# Designing a minibinder against a DUF4292 protein

The target was a DUF4292 domain-containing protein from Flavobacteriaceae.

Target sequence: MFFISCSQKSFDSEQQLLEFLQDEVNDYKQHKTVNGVDFSLMYRPTDLLVKQEIGNSSMPLDSINMLRDKYKHYIYFNLSMSKNGQELLSAVPKNRNEFGSMVNQLVFGMHEKIHLLTQQNDTIELVDYVYPRMYGMSKTTSMMFVYPREKQKLDTKKLQFTIEDLGLQTGEVKFTIDTDKIINEPNLKF

Starting binder: EEPFILEMFRKERKKNYLEAFEILAEKLEKAMKNKKENKEEINEAIEFLEELRDEIEDVFGDDDEELEKVAERIEKLLKKARQ

Computed backbone of the complex, before any changes:
Amino acid sequence: MFFISCSQKSFDSEQQLLEFLQDEVNDYKQHKTVNGVDFSLMYRPTDLLVKQEIGNSSMPLDSINMLRDKYKHYIYFNLSMSKNGQELLSAVPKNRNEFGSMVNQLVFGMHEKIHLLTQQNDTIELVDYVYPRMYGMSKTTSMMFVYPREKQKLDTKKLQFTIEDLGLQTGEVKFTIDTDKIINEPNLKF
Amino acid sequence: EEPFILEMFRKERKKNYLEAFEILAEKLEKAMKNKKENKEEINEAIEFLEELRDEIEDVFGDDDEELEKVAERIEKLLKKARQ
Repeated sequence: MFFISCSQKSFDSEQQLLEFLQDEVNDYKQHKTVNGVDFSLMYRPTDLLVKQEIGNSSMPLDSINMLRDKYKHYIYFNLSMSKNGQELLSAVPKNRNEFGSMVNQLVFGMHEKIHLLTQQNDTIELVDYVYPRMYGMSKTTSMMFVYPREKQKLDTKKLQFTIEDLGLQTGEVKFTIDTDKIINEPNLKF
Repeated sequence: EEPFILEMFRKERKKNYLEAFEILAEKLEKAMKNKKENKEEINEAIEFLEELRDEIEDVFGDDDEELEKVAERIEKLLKKARQ
């Protein structure tokens, strides 16, 4: 019998889970620098979204499990982009026209630039994304991309998360994700 | 399936609009302490607050009481800034 290396990690707090995910040794977060642009991709487990929704509220386990059942149908990625330690809108545009164009790209157009592919080059179609604009108060441009968790498309060993060039002179940026990290994602003890 | 994910995005967008308002209101009020030196910063914050107000109206309309109050606070802040 073949054991998947699947000691599913279980944590007592959101902070412990976040520290685990953010430590790149664990392969839930990856980082690349291309043409001075820092890209970071982190997978977000279902329990992280549940905990962030609950916050400090006391909630019965049955209610927590109902939230888990709803969130578990999706795959969540956080993409962060930075140049010179700043948001892209702070660091990249040289004039108003470029600024307006980049706002339009980031707010409305990322579905055409961000792709999730299986090893067979089958597309997992984006549900949607959110971009909380920080207006210069953050060091990064951060977005959450949400995909359906389709069992058949996770029967591949690897997924490819690709970022087409956003006018940053980066070419395509590619992250390879081990599907076992998603299938055997860490959880929280509520 | 579809109702949950639509509600999740709507909740996240609302959270983002509330945070954006706090950021922009703080930036504008701080800049208005020295109007003569901060003219460009004031004008930029005005433009962003107008953008935020318009997006809140487009996405939520009158469907959310808290965001309606934010839109009213934006209007009051813009009126003050333009005096």

Every structure and outcome described here was predicted by computation, and none was tested experimentally.

## Helix 2 near the target's Arg96

For this binder, Glu47→Arg was predicted to hinder binding severely. Glu47, on helix 2, had formed a salt bridge with the target's Arg96. Arginine instead lay against the target's Phe99, and the binder adopted a different pose. Reversing the charge probably turned an attraction into a repulsion. The starting design remained the incumbent, the best design so far.

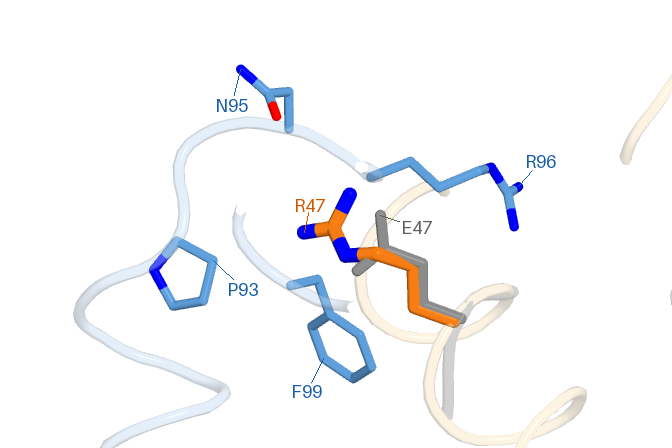
Glu47→Arg near target Arg96 and Phe99, with the old binder laid onto the new pose, the old side chain gray, the new one orange and target residues blue. Only one of the repeated predictions is pictured each time, with dashes for its possible hydrogen bonds; the text counts only contacts that most of the models share.

## The N-terminal end and the target's strands

After Phe9→Trp, the binder was expected to bind far more loosely. Phe9, on helix 1, had rested across the target's strand residues Val127, Asp128, Tyr129, Val130 and Val146. With tryptophan, no reliable pose emerged, so there were no new contacts to interpret. The larger double ring may have overfilled a site that accommodated phenylalanine.

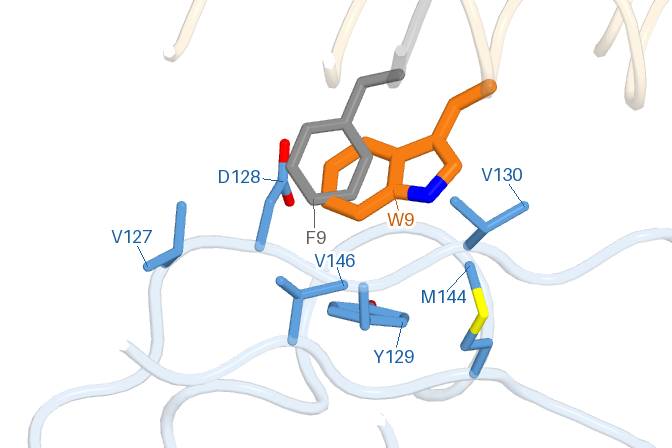
Phe9→Trp beside target Val127 through Val130, Met144 and Val146.

The Ile5→Leu change badly hurt predicted binding. Ile5, a turn earlier on helix 1, had packed against the target's Tyr74 and Val127, whereas the leucine variant could not be placed with confidence. These side chains are equal in size and similarly hydrophobic, so the site probably depended on shape: isoleucine branches closer to the backbone.

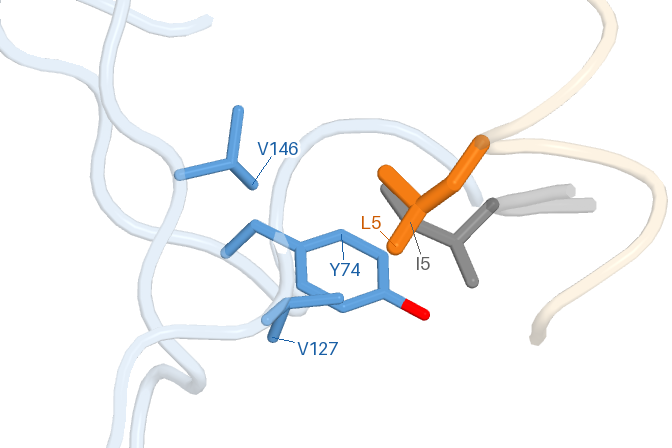
Ile5→Leu among target Tyr74, Val127 and Val146.

The Glu2→Asp variant was predicted to gain affinity, and it became the incumbent. Glu2, in the N-terminal loop, had made no consistent contact, but Asp2 hydrogen-bonded to the target's Tyr74. Meanwhile, that tyrosine lost its hydrogen bond to the binder's Glu1 backbone and its packing with the binder's Phe4. The shorter, less flexible aspartate may have anchored the loop well enough to outweigh those losses.

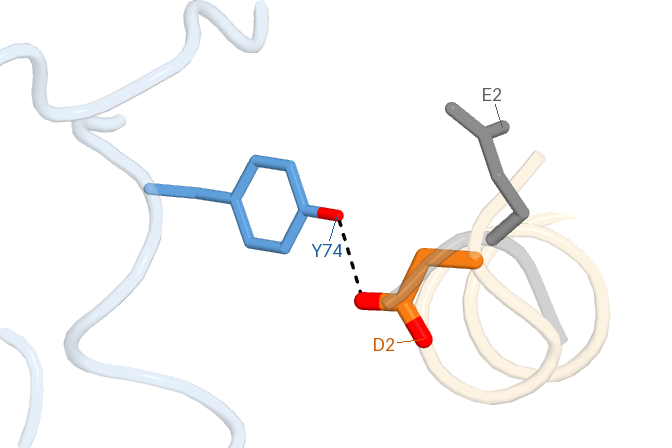
Glu2→Asp next to target Tyr74.

## The target's loop around Tyr135

For this binder, Phe48→Tyr was a large setback to modelled binding. Phe48, on helix 2, had packed against the target's Phe99 and Tyr135. Tyrosine touched the target's Met137 instead, while the binder's Ile23 lost contact with that methionine. The added hydroxyl perhaps found neither room nor a polar partner in the original site.

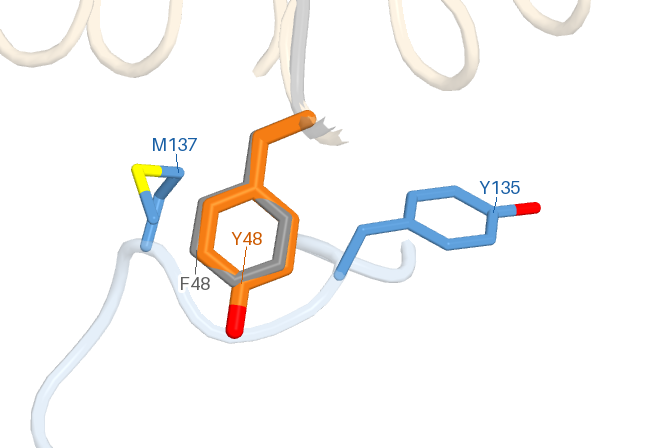
Phe48→Tyr near target Tyr135 and Met137, with the old binder laid onto the new pose.

After Ile23→Leu, the binder was predicted to bind tighter, and the mutation joined Asp2 in the incumbent. Ile23, on helix 1, had touched the target's Met134, Tyr135 and Met137; leucine kept only Met137, and the pose shifted. The binder's Phe4, Met8 and Phe9 gained packing with the target's Tyr74, Tyr76 and Met144, respectively. In exchange, the binder's Phe9 left target Val127, and its Arg13 lost a salt bridge to target Asp128 and a hydrogen bond to the target's Tyr129 backbone. The benefit plausibly came from reseating the helix, since the mutated residue itself touched less.

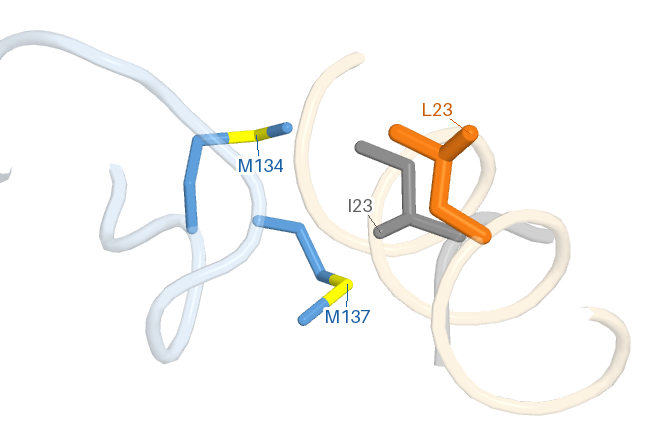
Ile23→Leu near target Met134 and Met137, with the old binder laid onto the new pose.

The Glu55→Trp change sharply weakened predicted binding. Glu55, on helix 2, had only grazed the target's Tyr135, and tryptophan found no lasting partner. Elsewhere, the binder's Phe9 lost target Met144, while its Arg13 packing and Asn16 hydrogen bond at target Pro132 disappeared. Removing a negative charge and adding bulk apparently unsettled the interface without supplying anything in return.

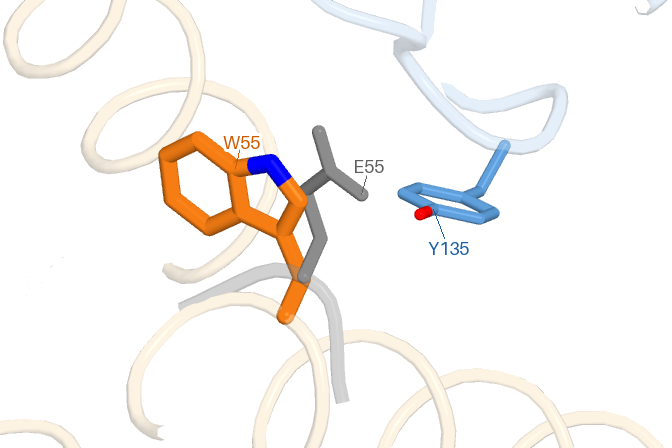
Glu55→Trp beside target Tyr135.

The Glu55→Asp variant gained predicted affinity and took over as the incumbent. Where glutamate had merely brushed the target's Tyr135, aspartate packed against it, hydrogen-bonded to it and formed a salt bridge with the target's Arg133. The charge was unchanged, so shortening the side chain by one carbon seemingly put the carboxylate where both partners could reach it.

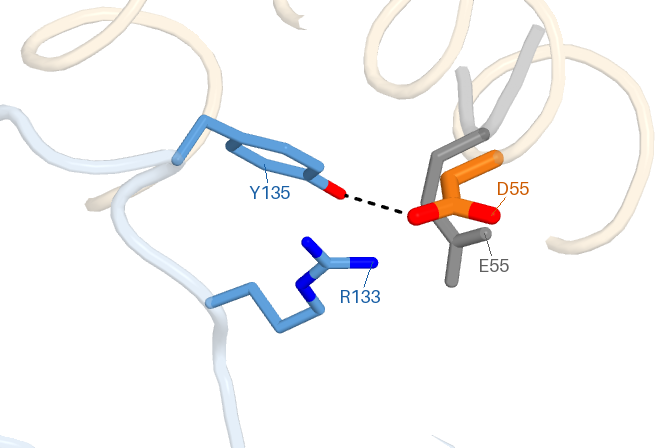
Glu55→Asp with target Arg133 and Tyr135.

## Helix 1 at the target's Tyr71 and Met134

For this binder, Phe4→Met was roughly neutral for computed binding, so the incumbent kept Phe4. Both side chains, near the start of helix 1, packed against the target's Lys70, Tyr71 and Tyr74. The binder's Asp2 gained packing with target Tyr74, while its Glu12 lost packing with target Val130. This patch appeared to need hydrophobic coverage more than an aromatic ring.

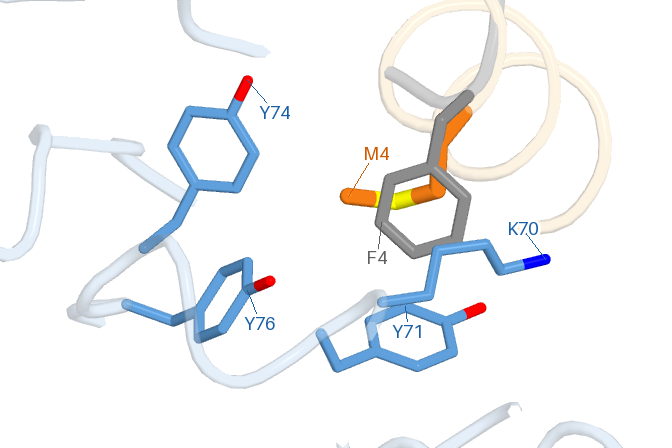
Phe4→Met against target Lys70, Tyr71, Tyr74 and Tyr76.

After Ala20→Val, the binder was expected to bind more loosely. Ala20, on helix 1, had touched the target's Met134, and valine reached its Tyr135 too. However, the binder's Asn16 switched its hydrogen bond from the backbone of target Pro132 to that of Arg133. The binder's Glu12 and Arg13 also lost packing with target Met144 and Pro132, respectively. The extra bulk may have nudged the helix out of its close fit.

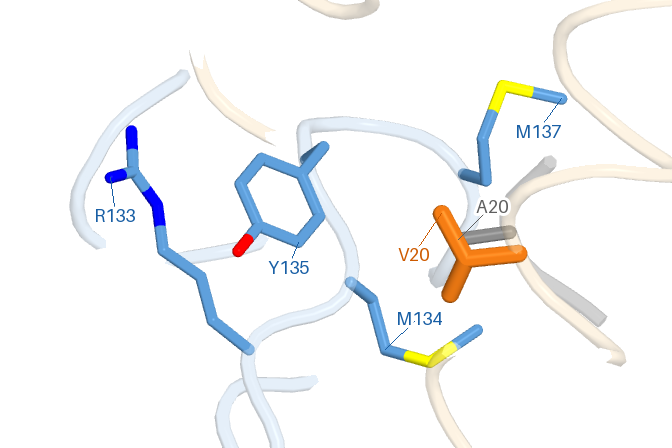
Ala20→Val beside target Arg133, Met134, Tyr135 and Met137.

## Helix 2 at the target's Arg133

The Glu51→Phe change hurt modelled binding greatly. Glu51 had formed a salt bridge with the target's Arg133 and packed against its Tyr135. Phenylalanine touched both and reached the target's Leu89, Val103 and Val107, but the salt bridge vanished and the pose shifted. The binder's Asn16 and Ala20 gained contacts with the target's loop, while its Asp2 and Ile5 lost target Tyr74 and its Met8 lost target Tyr76. The new hydrophobic packing apparently could not repay the lost charge pair and the disruption at the far end.

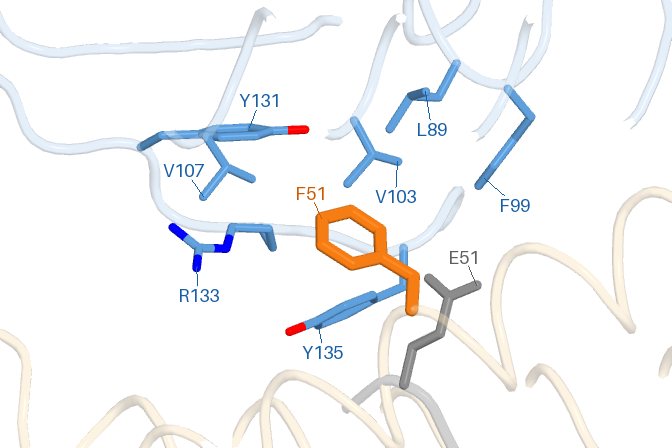
Glu51→Phe among target Leu89, Val103, Val107, Arg133 and Tyr135.

## Helix 1 across the target's strands and loop

The Ala20→Gly variant was predicted to lose much of its affinity. Alanine's methyl group had rested on the target's Met134; glycine made no stable contact, and the binder's Arg13 lost target Pro132. Glycine also tends to destabilize helices. Taken with the valine result, this suggested that a methyl group was about the size the site preferred.

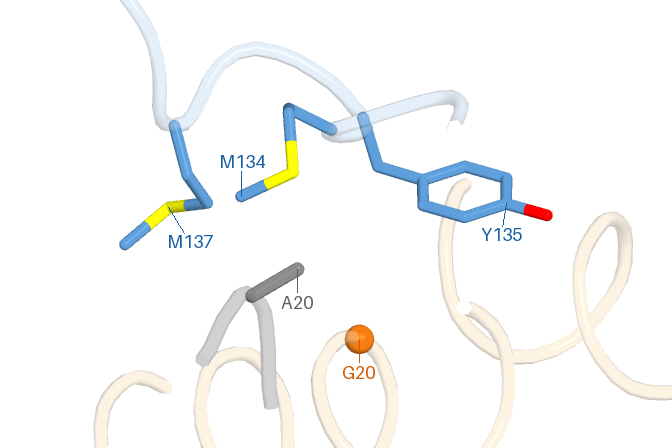
Ala20→Gly near target Met134, Tyr135 and Met137.

For this binder, Ile5→Met was expected to hinder binding strongly. In the incumbent, Ile5 touched the target's Tyr74, and methionine kept that contact while adding target Val146. The binder's Ala20 also gained target Tyr135, but its Phe4, Met8 and Phe9 lost their respective packing with target Tyr74, Tyr76 and Met144. Like leucine, methionine lacks isoleucine's early branch, which may have helped seat this end of the helix.

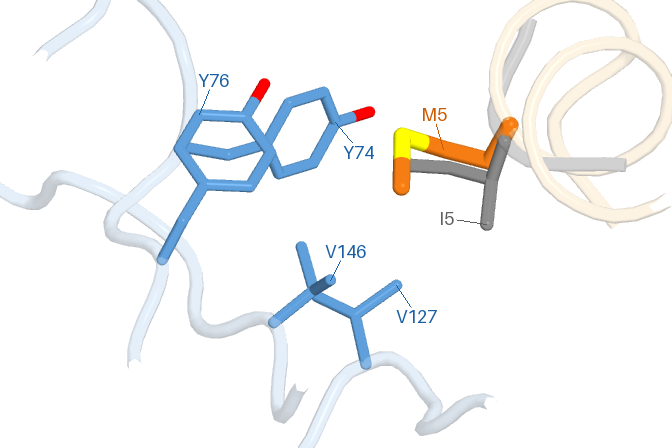
Ile5→Met among target Tyr74, Tyr76, Val127 and Val146.

After Ala20→Arg, predicted binding was far looser. Arginine extended alanine's contact with the target's Met134 to Tyr135 and Met137, but the binder's Arg13, Asn16 and Tyr17 lost packing with target Pro132, Met134 and Tyr135, respectively. Although the binder's Ile5 and Lys11 gained packing with target Val127 and Glu53, its Lys15 came close to the like-charged target Arg44. As with valine, a larger residue seemed to displace its neighbors.

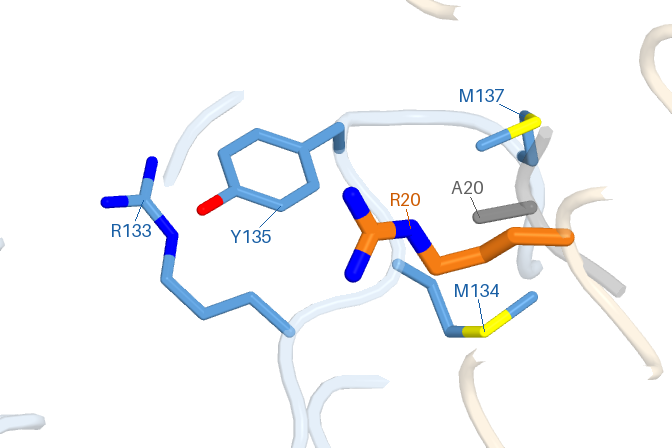
Ala20→Arg beside target Arg133, Met134, Tyr135 and Met137.

The Glu19→Tyr change hurt predicted binding. Both side chains packed from helix 1 against the target's Met134, so the local contact explained little. The binder's Ala20 and Leu24 gained target Tyr135, and its Asn16 gained a hydrogen bond to the target's Arg133 backbone. Its Glu12, however, lost a salt bridge with target Arg44 and packing with target Val130 and Met144, which possibly accounted for the decline.

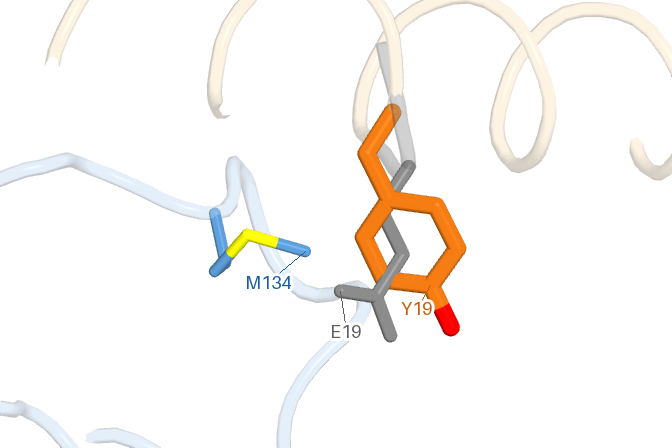
Glu19→Tyr next to target Met134.

## What the target asks of a binder

The best design carried Glu2→Asp + Ile23→Leu + Glu55→Asp. It was predicted to bind far better than the starting design, with a confidently modelled interface.

Final binder: EDPFILEMFRKERKKNYLEAFELLAEKLEKAMKNKKENKEEINEAIEFLEELRDDIEDVFGDDDEELEKVAERIEKLLKKARQ

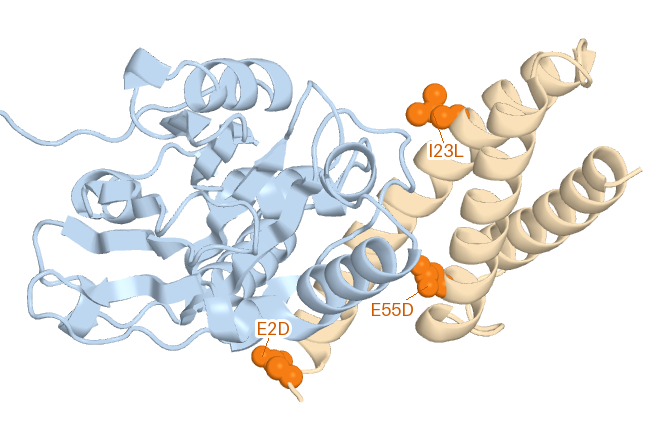
The final complex, with the target pale blue, the binder pale orange and side chains that differ from the start shown as orange spheres.

The predictions favored closely fitted hydrophobic residues along binder helix 1: Ile5 against the target's Tyr74, Phe9 on its strands, small Ala20 against its Met134 and Leu23 against its Met137. Binder position 4 accepted either phenylalanine or methionine, whereas position 48, on helix 2, preferred phenylalanine to tyrosine beside the target's Tyr135.

They also favored well-placed acids on the binder: Asp2 at the target's Tyr74, Glu47 at its Arg96, and Glu51 and Asp55 at its Arg133 and Tyr135. The changes to avoid were replacing the helix 2 acids with basic or aromatic residues, enlarging binder positions 9, 19, 20 or 48, stripping position 20 to glycine, and giving up isoleucine's shape at position 5. Extra contacts at a mutated residue often accompanied weaker predicted binding when contacts elsewhere gave way.